Designing an antibody Fv against a DUF4325 domain-containing protein

An aspartate on a short loop, with arginines from neighbouring helices close by, marks the site addressed here on the DUF4325 domain-containing protein from Acidithiobacillus. The binder is an antibody Fv.

Target sequence: MTTSTGIFRVRMRSQFPMATRLNGMDAREYLLSMLREHDVVVLDFENSAPTPSFADECVGRLAQTLGFGSFKSRIRMANVPSPAKPLIKHVVMRRTREVAVP

Starting Fv: VH: QVQLQQSGPRLVRPSQTLSLTCAISGDSVSSSDYRWSWIRQSPSRGLEWLGRTFYDKKRSDDYAVSVKSRITVNPDTSRNQFTLQLNSVTPEDTALYYCARRTFSLKNVIKAFEYWGQGTLVTVSS VL: QSALTQPASVSGSPGQSITISCTGTSSDIKEYDYISWYQQHPDKAPKVLLYEVSKRASGVSSRFSGSKSGNTASLTISGLQAEDQADYHCSSLVSSNGWVFGGGTKLTVL

All structures and outcomes below come from computation, not from measurement at the bench. Binder residues carry H: for the heavy chain or L: for the light chain, and residues without a prefix are the target's. Numbering runs sequentially along each chain and follows no antibody scheme. Each step mutates the incumbent, the best design so far, and is compared with it.

1. What does H:L106S, in CDR-H3, do to the starting design? Predicted binding is weaker. The leucine rests against Leu32 and Leu66 on the target's helices, while its backbone hydrogen-bonds to Ser70 and Arg74. The serine variant cannot be placed reliably, but a small polar side chain probably leaves that hydrophobic patch uncovered. The start remains the incumbent.

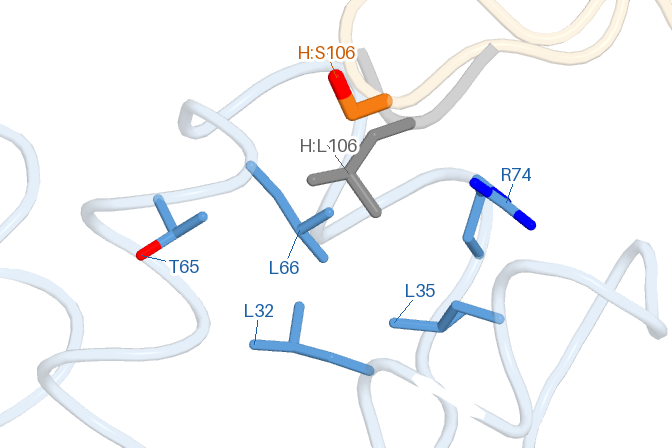
H:L106S overlaid on the earlier pose, with the old side chain in gray, the new one in orange, and target residues including Leu32, Leu66 and Arg74 in blue. Here and below, any dashes link polar atoms that lie close in one sampled model; the text goes by what most predictions agree on, which may be fewer bonds.

2. How does H:D56Q + H:K111T, spanning CDR-H2 and CDR-H3, fare? It is a poorer predicted binder. In the incumbent, H:Asp56 forms a salt bridge with Arg36 and H:Lys111 hydrogen-bonds to Ser73. Glutamine lacks the charge and threonine the reach, but with no dependable model of the complex, neither mutation can be singled out.

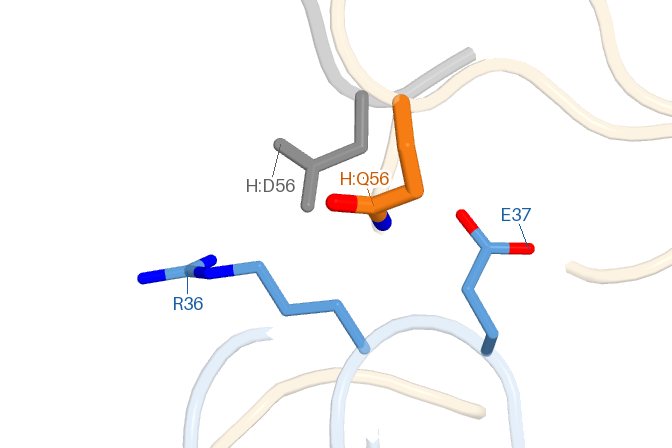
H:D56Q beside Arg36 and Glu37.

3. What about H:D56Y on its own? Predicted binding is reduced. Tyrosine cannot keep the salt bridge to Arg36, and the variant's placement is uncertain. In this incumbent, the charge pair seems to be worth more than anything the ring supplies.

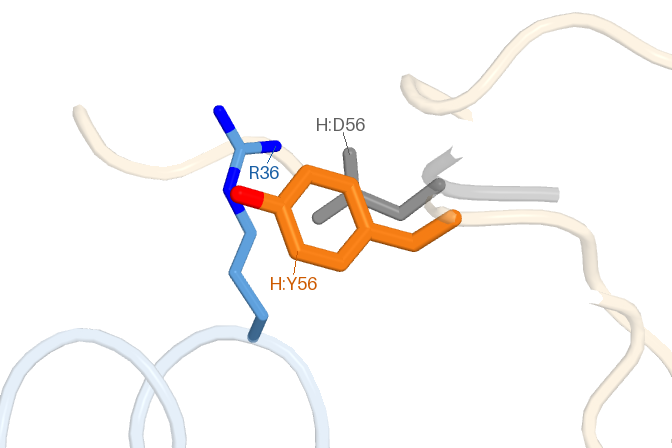
H:D56Y beside Arg36.

4. What follows from reversing a CDR-H3 charge with H:R102E? The mutation is predicted to weaken binding. H:Arg102 forms a salt bridge with Asp39, the loop aspartate. No trustworthy pose emerges for the variant, but glutamate would presumably turn that attraction into repulsion.

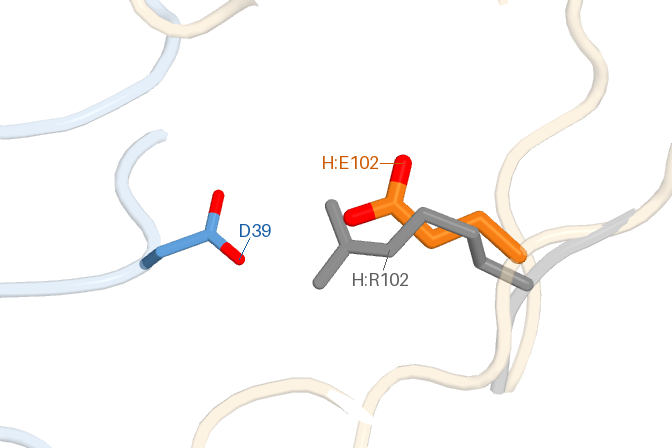
H:R102E overlaid on the earlier pose, with Asp39.

5. Does H:D61T, in CDR-H2, make a difference? Predicted binding is essentially unchanged. The aspartate only grazes Ser4, and the threonine only grazes Met1. Nearby, H:Arg52 gains a hydrogen bond to the Glu37 backbone as H:Ser60 loses its bond to that residue, which may be an even trade. The mutation is not kept.

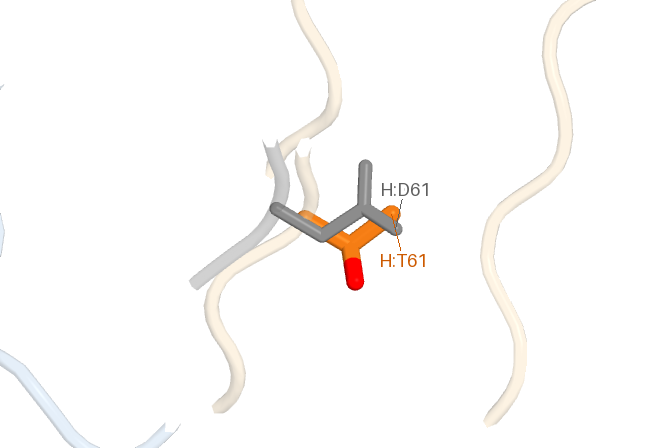
H:D61T, with no target residue close enough to draw.

6. What happens with H:F104R + L:S95F, in CDR-H3 and CDR-L3? Predicted binding is weaker. H:Phe104 lies across Arg36, His38 and Asp39, and L:Ser95 sits against Ile7. An arginine might be repelled by Arg36, and a phenylalanine might crowd Ile7, but the variant has no reliable pose and the two effects cannot be separated.

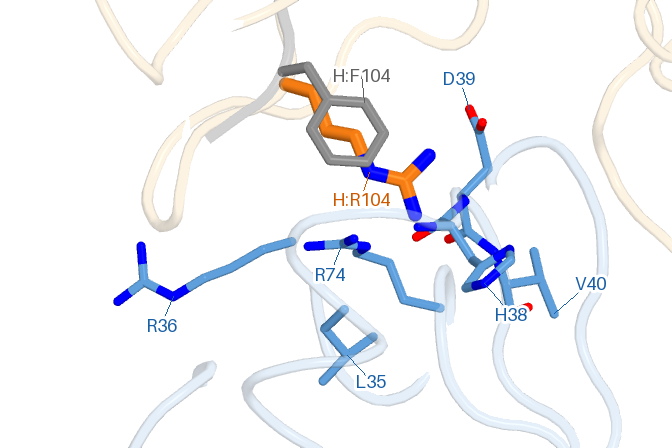
H:F104R overlaid on the earlier pose, near Arg36, His38, Asp39 and Arg74.

7. How does the design respond to H:S105E in CDR-H3? Predicted binding is much stronger, and this variant becomes the incumbent. The serine's backbone hydrogen-bonds to Arg74, whereas the glutamate merely brushes Arg36 and Arg74. Elsewhere, the H:Ser32 backbone gains a hydrogen bond to Arg36. These contacts hardly explain so large a gain. One plausible contribution is longer-range attraction between the new negative charge and the arginines.

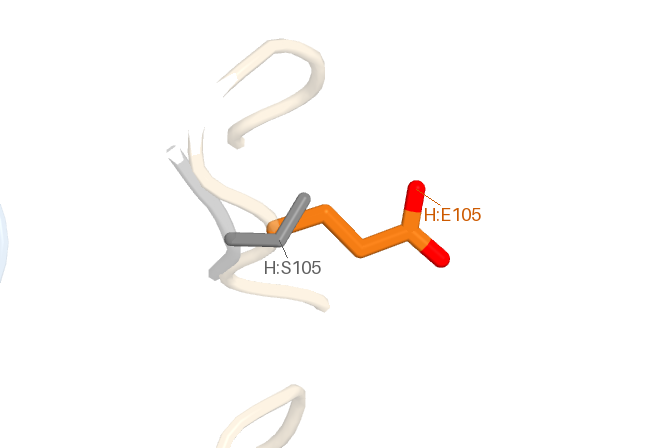
H:S105E, with no target residue near enough to appear.

8. What does the charge reversal L:K30E do in CDR-L1? It leaves predicted binding about the same. Neither lysine nor glutamate holds a lasting contact with the target. An added hydrogen bond from H:Asp62 to Thr5 brings no evident benefit, and the incumbent stays.

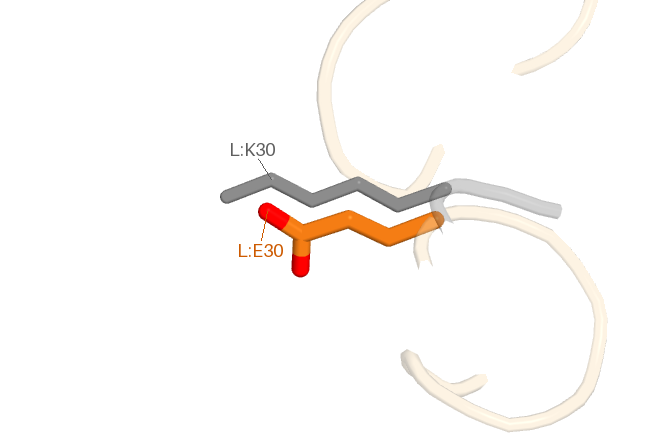
L:K30E, with no target residue in drawing range.

9. Where does H:L106K + L:S95P leave the design? It is a far poorer predicted binder, with no credible pose. Lysine would bring a charge to the Leu32 and Leu66 patch, and proline could distort CDR-L3 beside Ile7. The first reading agrees with step 1, though either mutation could contribute.

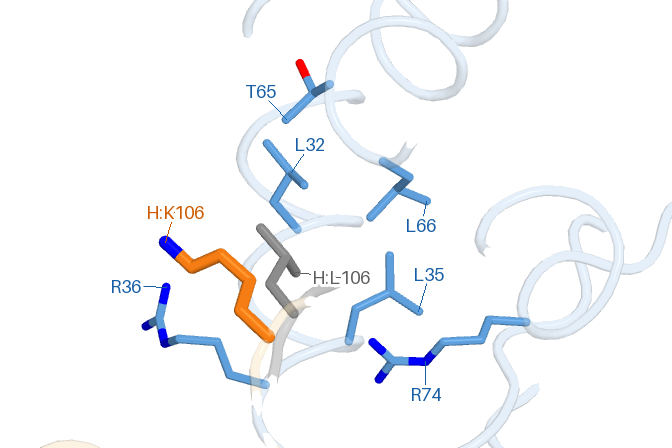
H:L106K among Leu32, Leu35, Leu66 and Arg74.

10. What is the effect of H:E105H + L:L93D, in CDR-H3 and CDR-L3? Predicted binding is greatly reduced. Histidine removes the negative charge introduced in step 7, while aspartate replaces a leucine lying against Gly6 and Asp39 and so may set acid against acid. Both are plausible costs, but the variant's geometry is unresolved and their shares are unknown.

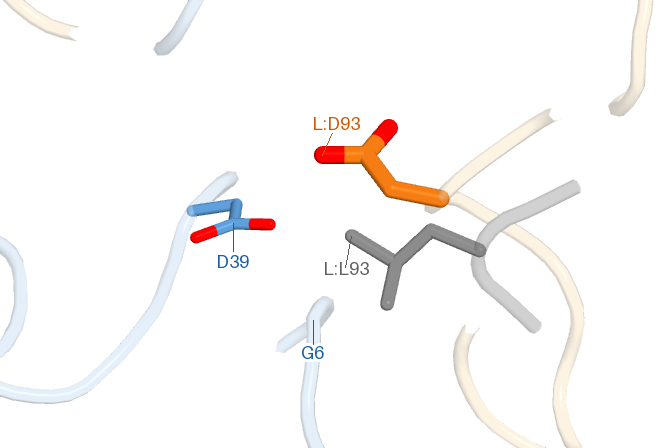
L:L93D beside Gly6 and Asp39.

11. How does H:K111F, in CDR-H3, compare? Predicted binding is improved, and the mutation joins H:S105E in the incumbent. The lysine's hydrogen bonds to Ser73 give way to a ring resting on Val40. L:Tyr34 now hydrogen-bonds to the Ser73 backbone and to Arg76, although it leaves Ile7, and the H:Ser32 bond to Arg36 is lost. The gain probably comes from covering a nonpolar side chain while Ser73 still finds polar partners.

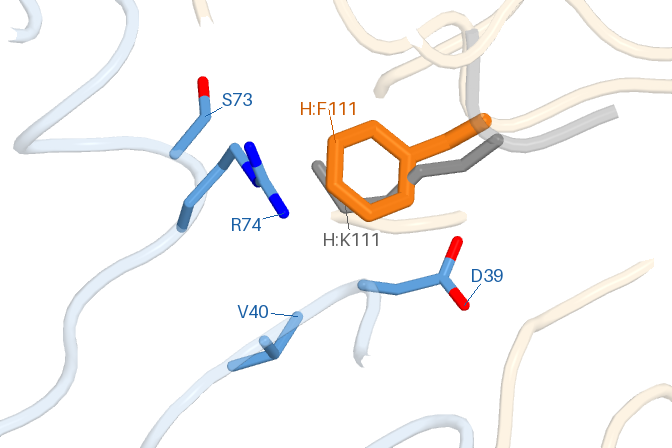
H:K111F with Asp39, Val40, Ser73 and Arg74.

12. What comes of H:L106E + H:F111Y, both in CDR-H3? The pair is predicted to weaken binding sharply. Glutamate gives up the leucine's close fit with Leu32 and Leu66 and only skims Thr65, Leu66, Ser70 and Arg74. Tyrosine keeps the Val40 contact and hydrogen-bonds to Ser73, while L:Glu52 loses its own bond there. Step 1 makes the missing leucine the likelier cause, but tyrosine is not tested alone.

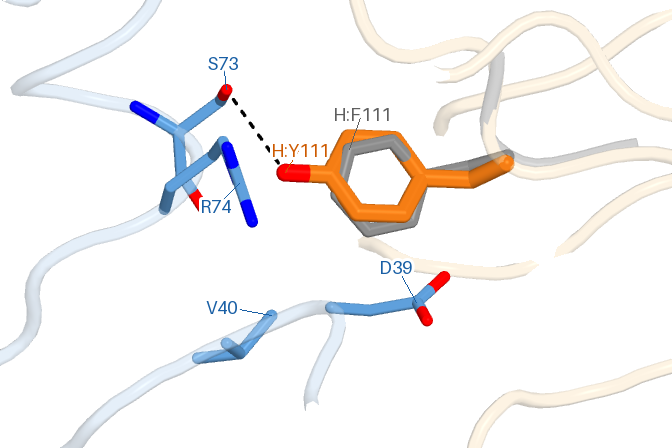
H:F111Y with Asp39, Val40, Ser73 and Arg74.

13. What does the longer side chain of H:V109L do in CDR-H3? Predicted binding is about level. Leucine keeps the valine's contact with Arg74 and also reaches Asp39. H:Phe111 gains contact with Arg74, while L:Tyr32 comes away from Arg76. Either aliphatic residue appears to serve, and the incumbent keeps valine.

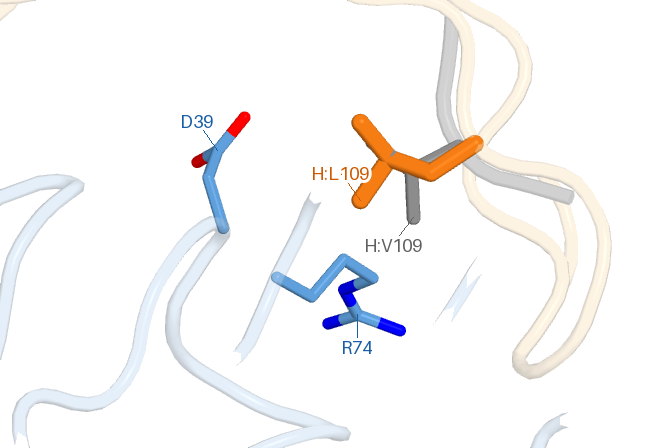
H:V109L near Asp39 and Arg74.

14. And H:V109D at the same position? Predicted binding is much weaker. The aspartate keeps the contact with Arg74 and adds a salt bridge to it, but it also sits close to the like-charged Asp39. Hydrogen bonds from H:Ser60 to Glu37 and from the H:Leu106 backbone to Arg74 disappear. Repulsion and these losses seem to outweigh the gains, which include a salt bridge from H:Arg52 to Asp39.

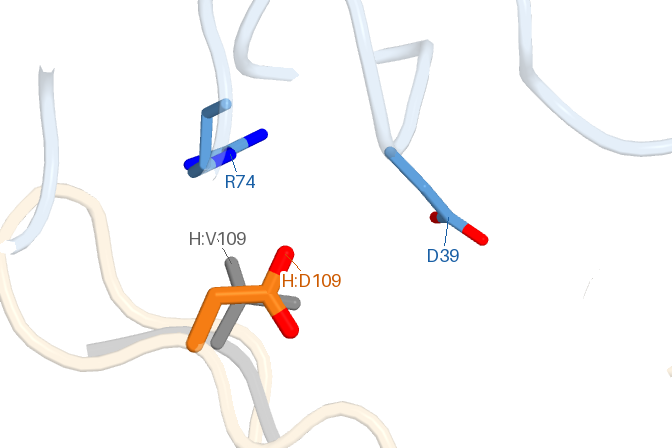
H:V109D near Asp39 and Arg74.

15. How does L:V94L, in CDR-L3, turn out? Predicted binding is effectively unchanged, so the mutation is not carried forward. Valine and leucine alike make only glancing contact with Ile7, suggesting that the extra carbon buries little.

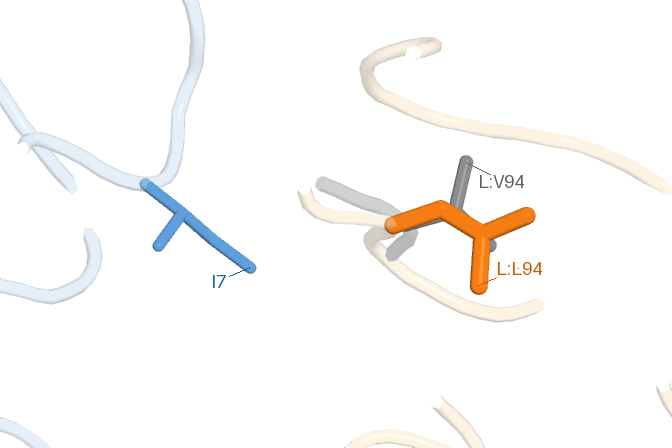
L:V94L beside Ile7.

16. What results from removing a CDR-L2 charge with L:K55V? The variant is a comparable predicted binder, and the incumbent stands. The lysine's marginal contact with Ser73 vanishes, and the L:Glu31 backbone picks up a hydrogen bond to Arg76. The position appears peripheral.

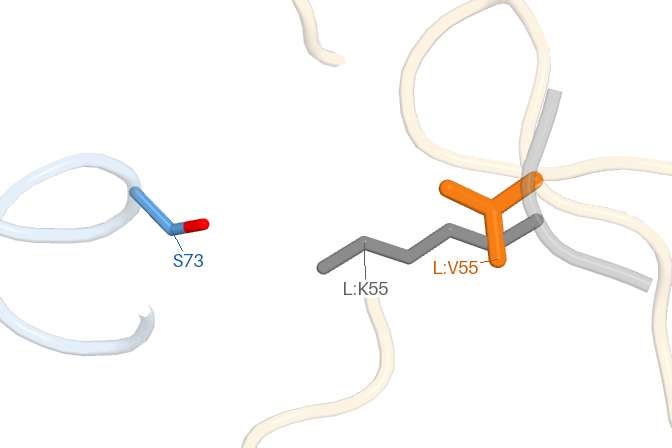
L:K55V beside Ser73.

17. What does H:F104E do in CDR-H3? It is predicted to weaken binding. The incumbent's ring spans Arg36, His38, Asp39 and Arg74. Glutamate forms a salt bridge with Arg74 but loses Arg36 and His38 and brings its charge near Asp39. Elsewhere, H:Arg52 pairs with Asp39 and H:Asp61 gains a backbone bond to Ser4, while H:Ser60 releases Glu37 and L:Leu93 leaves Asp39. As in step 14, an acid beside Asp39 seems to cost more than its salt bridge returns.

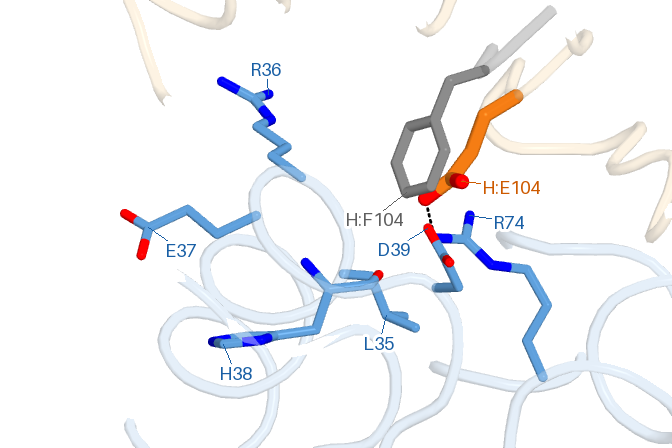
H:F104E among Arg36, His38, Asp39 and Arg74.

18. How does H:D56Y + L:N97H, in CDR-H2 and CDR-L3, fare? Predicted binding is stronger, and both mutations enter the incumbent. By now H:Asp56 has only a faint contact with Arg36, and tyrosine settles against that arginine. L:His97 lightly touches Ser4, where asparagine has no steady partner, and L:Tyr34 loses its bond to Arg76. Unlike in step 3, the tyrosine displaces no salt bridge, which may explain the opposite result. The histidine could also matter, so neither mutation takes the credit alone.

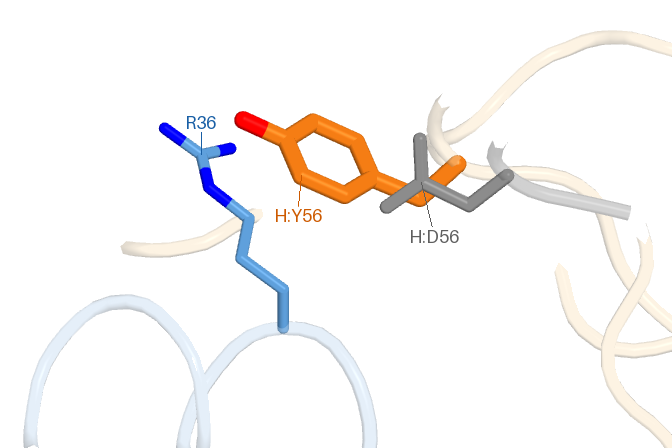
H:D56Y with Arg36.

The best design overall is H:D56Y + H:S105E + H:K111F + L:N97H. It is a far better predicted binder than the start, and its interface is modelled with confidence.

Final Fv: VH: QVQLQQSGPRLVRPSQTLSLTCAISGDSVSSSDYRWSWIRQSPSRGLEWLGRTFYYKKRSDDYAVSVKSRITVNPDTSRNQFTLQLNSVTPEDTALYYCARRTFELKNVIFAFEYWGQGTLVTVSS VL: QSALTQPASVSGSPGQSITISCTGTSSDIKEYDYISWYQQHPDKAPKVLLYEVSKRASGVSSRFSGSKSGNTASLTISGLQAEDQADYHCSSLVSSHGWVFGGGTKLTVL

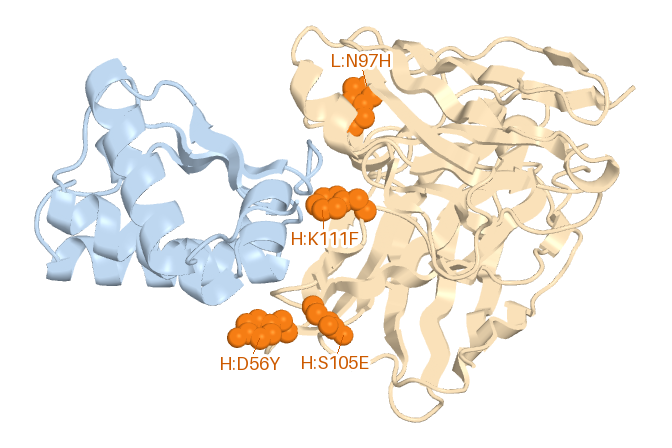
The whole final complex, with the target in pale blue, the binder in pale orange, and the side chains that differ from the start as orange spheres.

What, then, does this target want from a binder? The predictions favor an interface centred on CDR-H3 that covers the site with largely nonpolar side chains. They favor leucine at H:106 against Leu32 and Leu66, an aromatic ring at H:104 across Arg36, His38 and Asp39, valine or leucine at H:109 against Arg74, and phenylalanine over lysine at H:111 against Val40. Charge is favored in particular places: arginine at H:102 to pair with Asp39, and glutamate at H:105 in the vicinity of Arg36 and Arg74.

Around that core, the modelled light chain covers Gly6, Ile7 and Asp39 with L:Leu93 and L:Ser95, and hydrogen-bonds to Ser73 through L:Tyr34 and L:Glu52. The preference at H:56, facing Arg36, depends on context: aspartate is favored in the starting design, and tyrosine only in company with the other retained mutations. The substitutions tried at H:61, L:30, L:55 and L:94 make little predicted difference.

The predictions disfavor polar or charged replacements for H:Leu106, and acids at H:102, H:104 or H:109. At the last two positions, a carboxylate that reaches Arg74 also comes close to Asp39, and predicted binding falls despite the new salt bridge.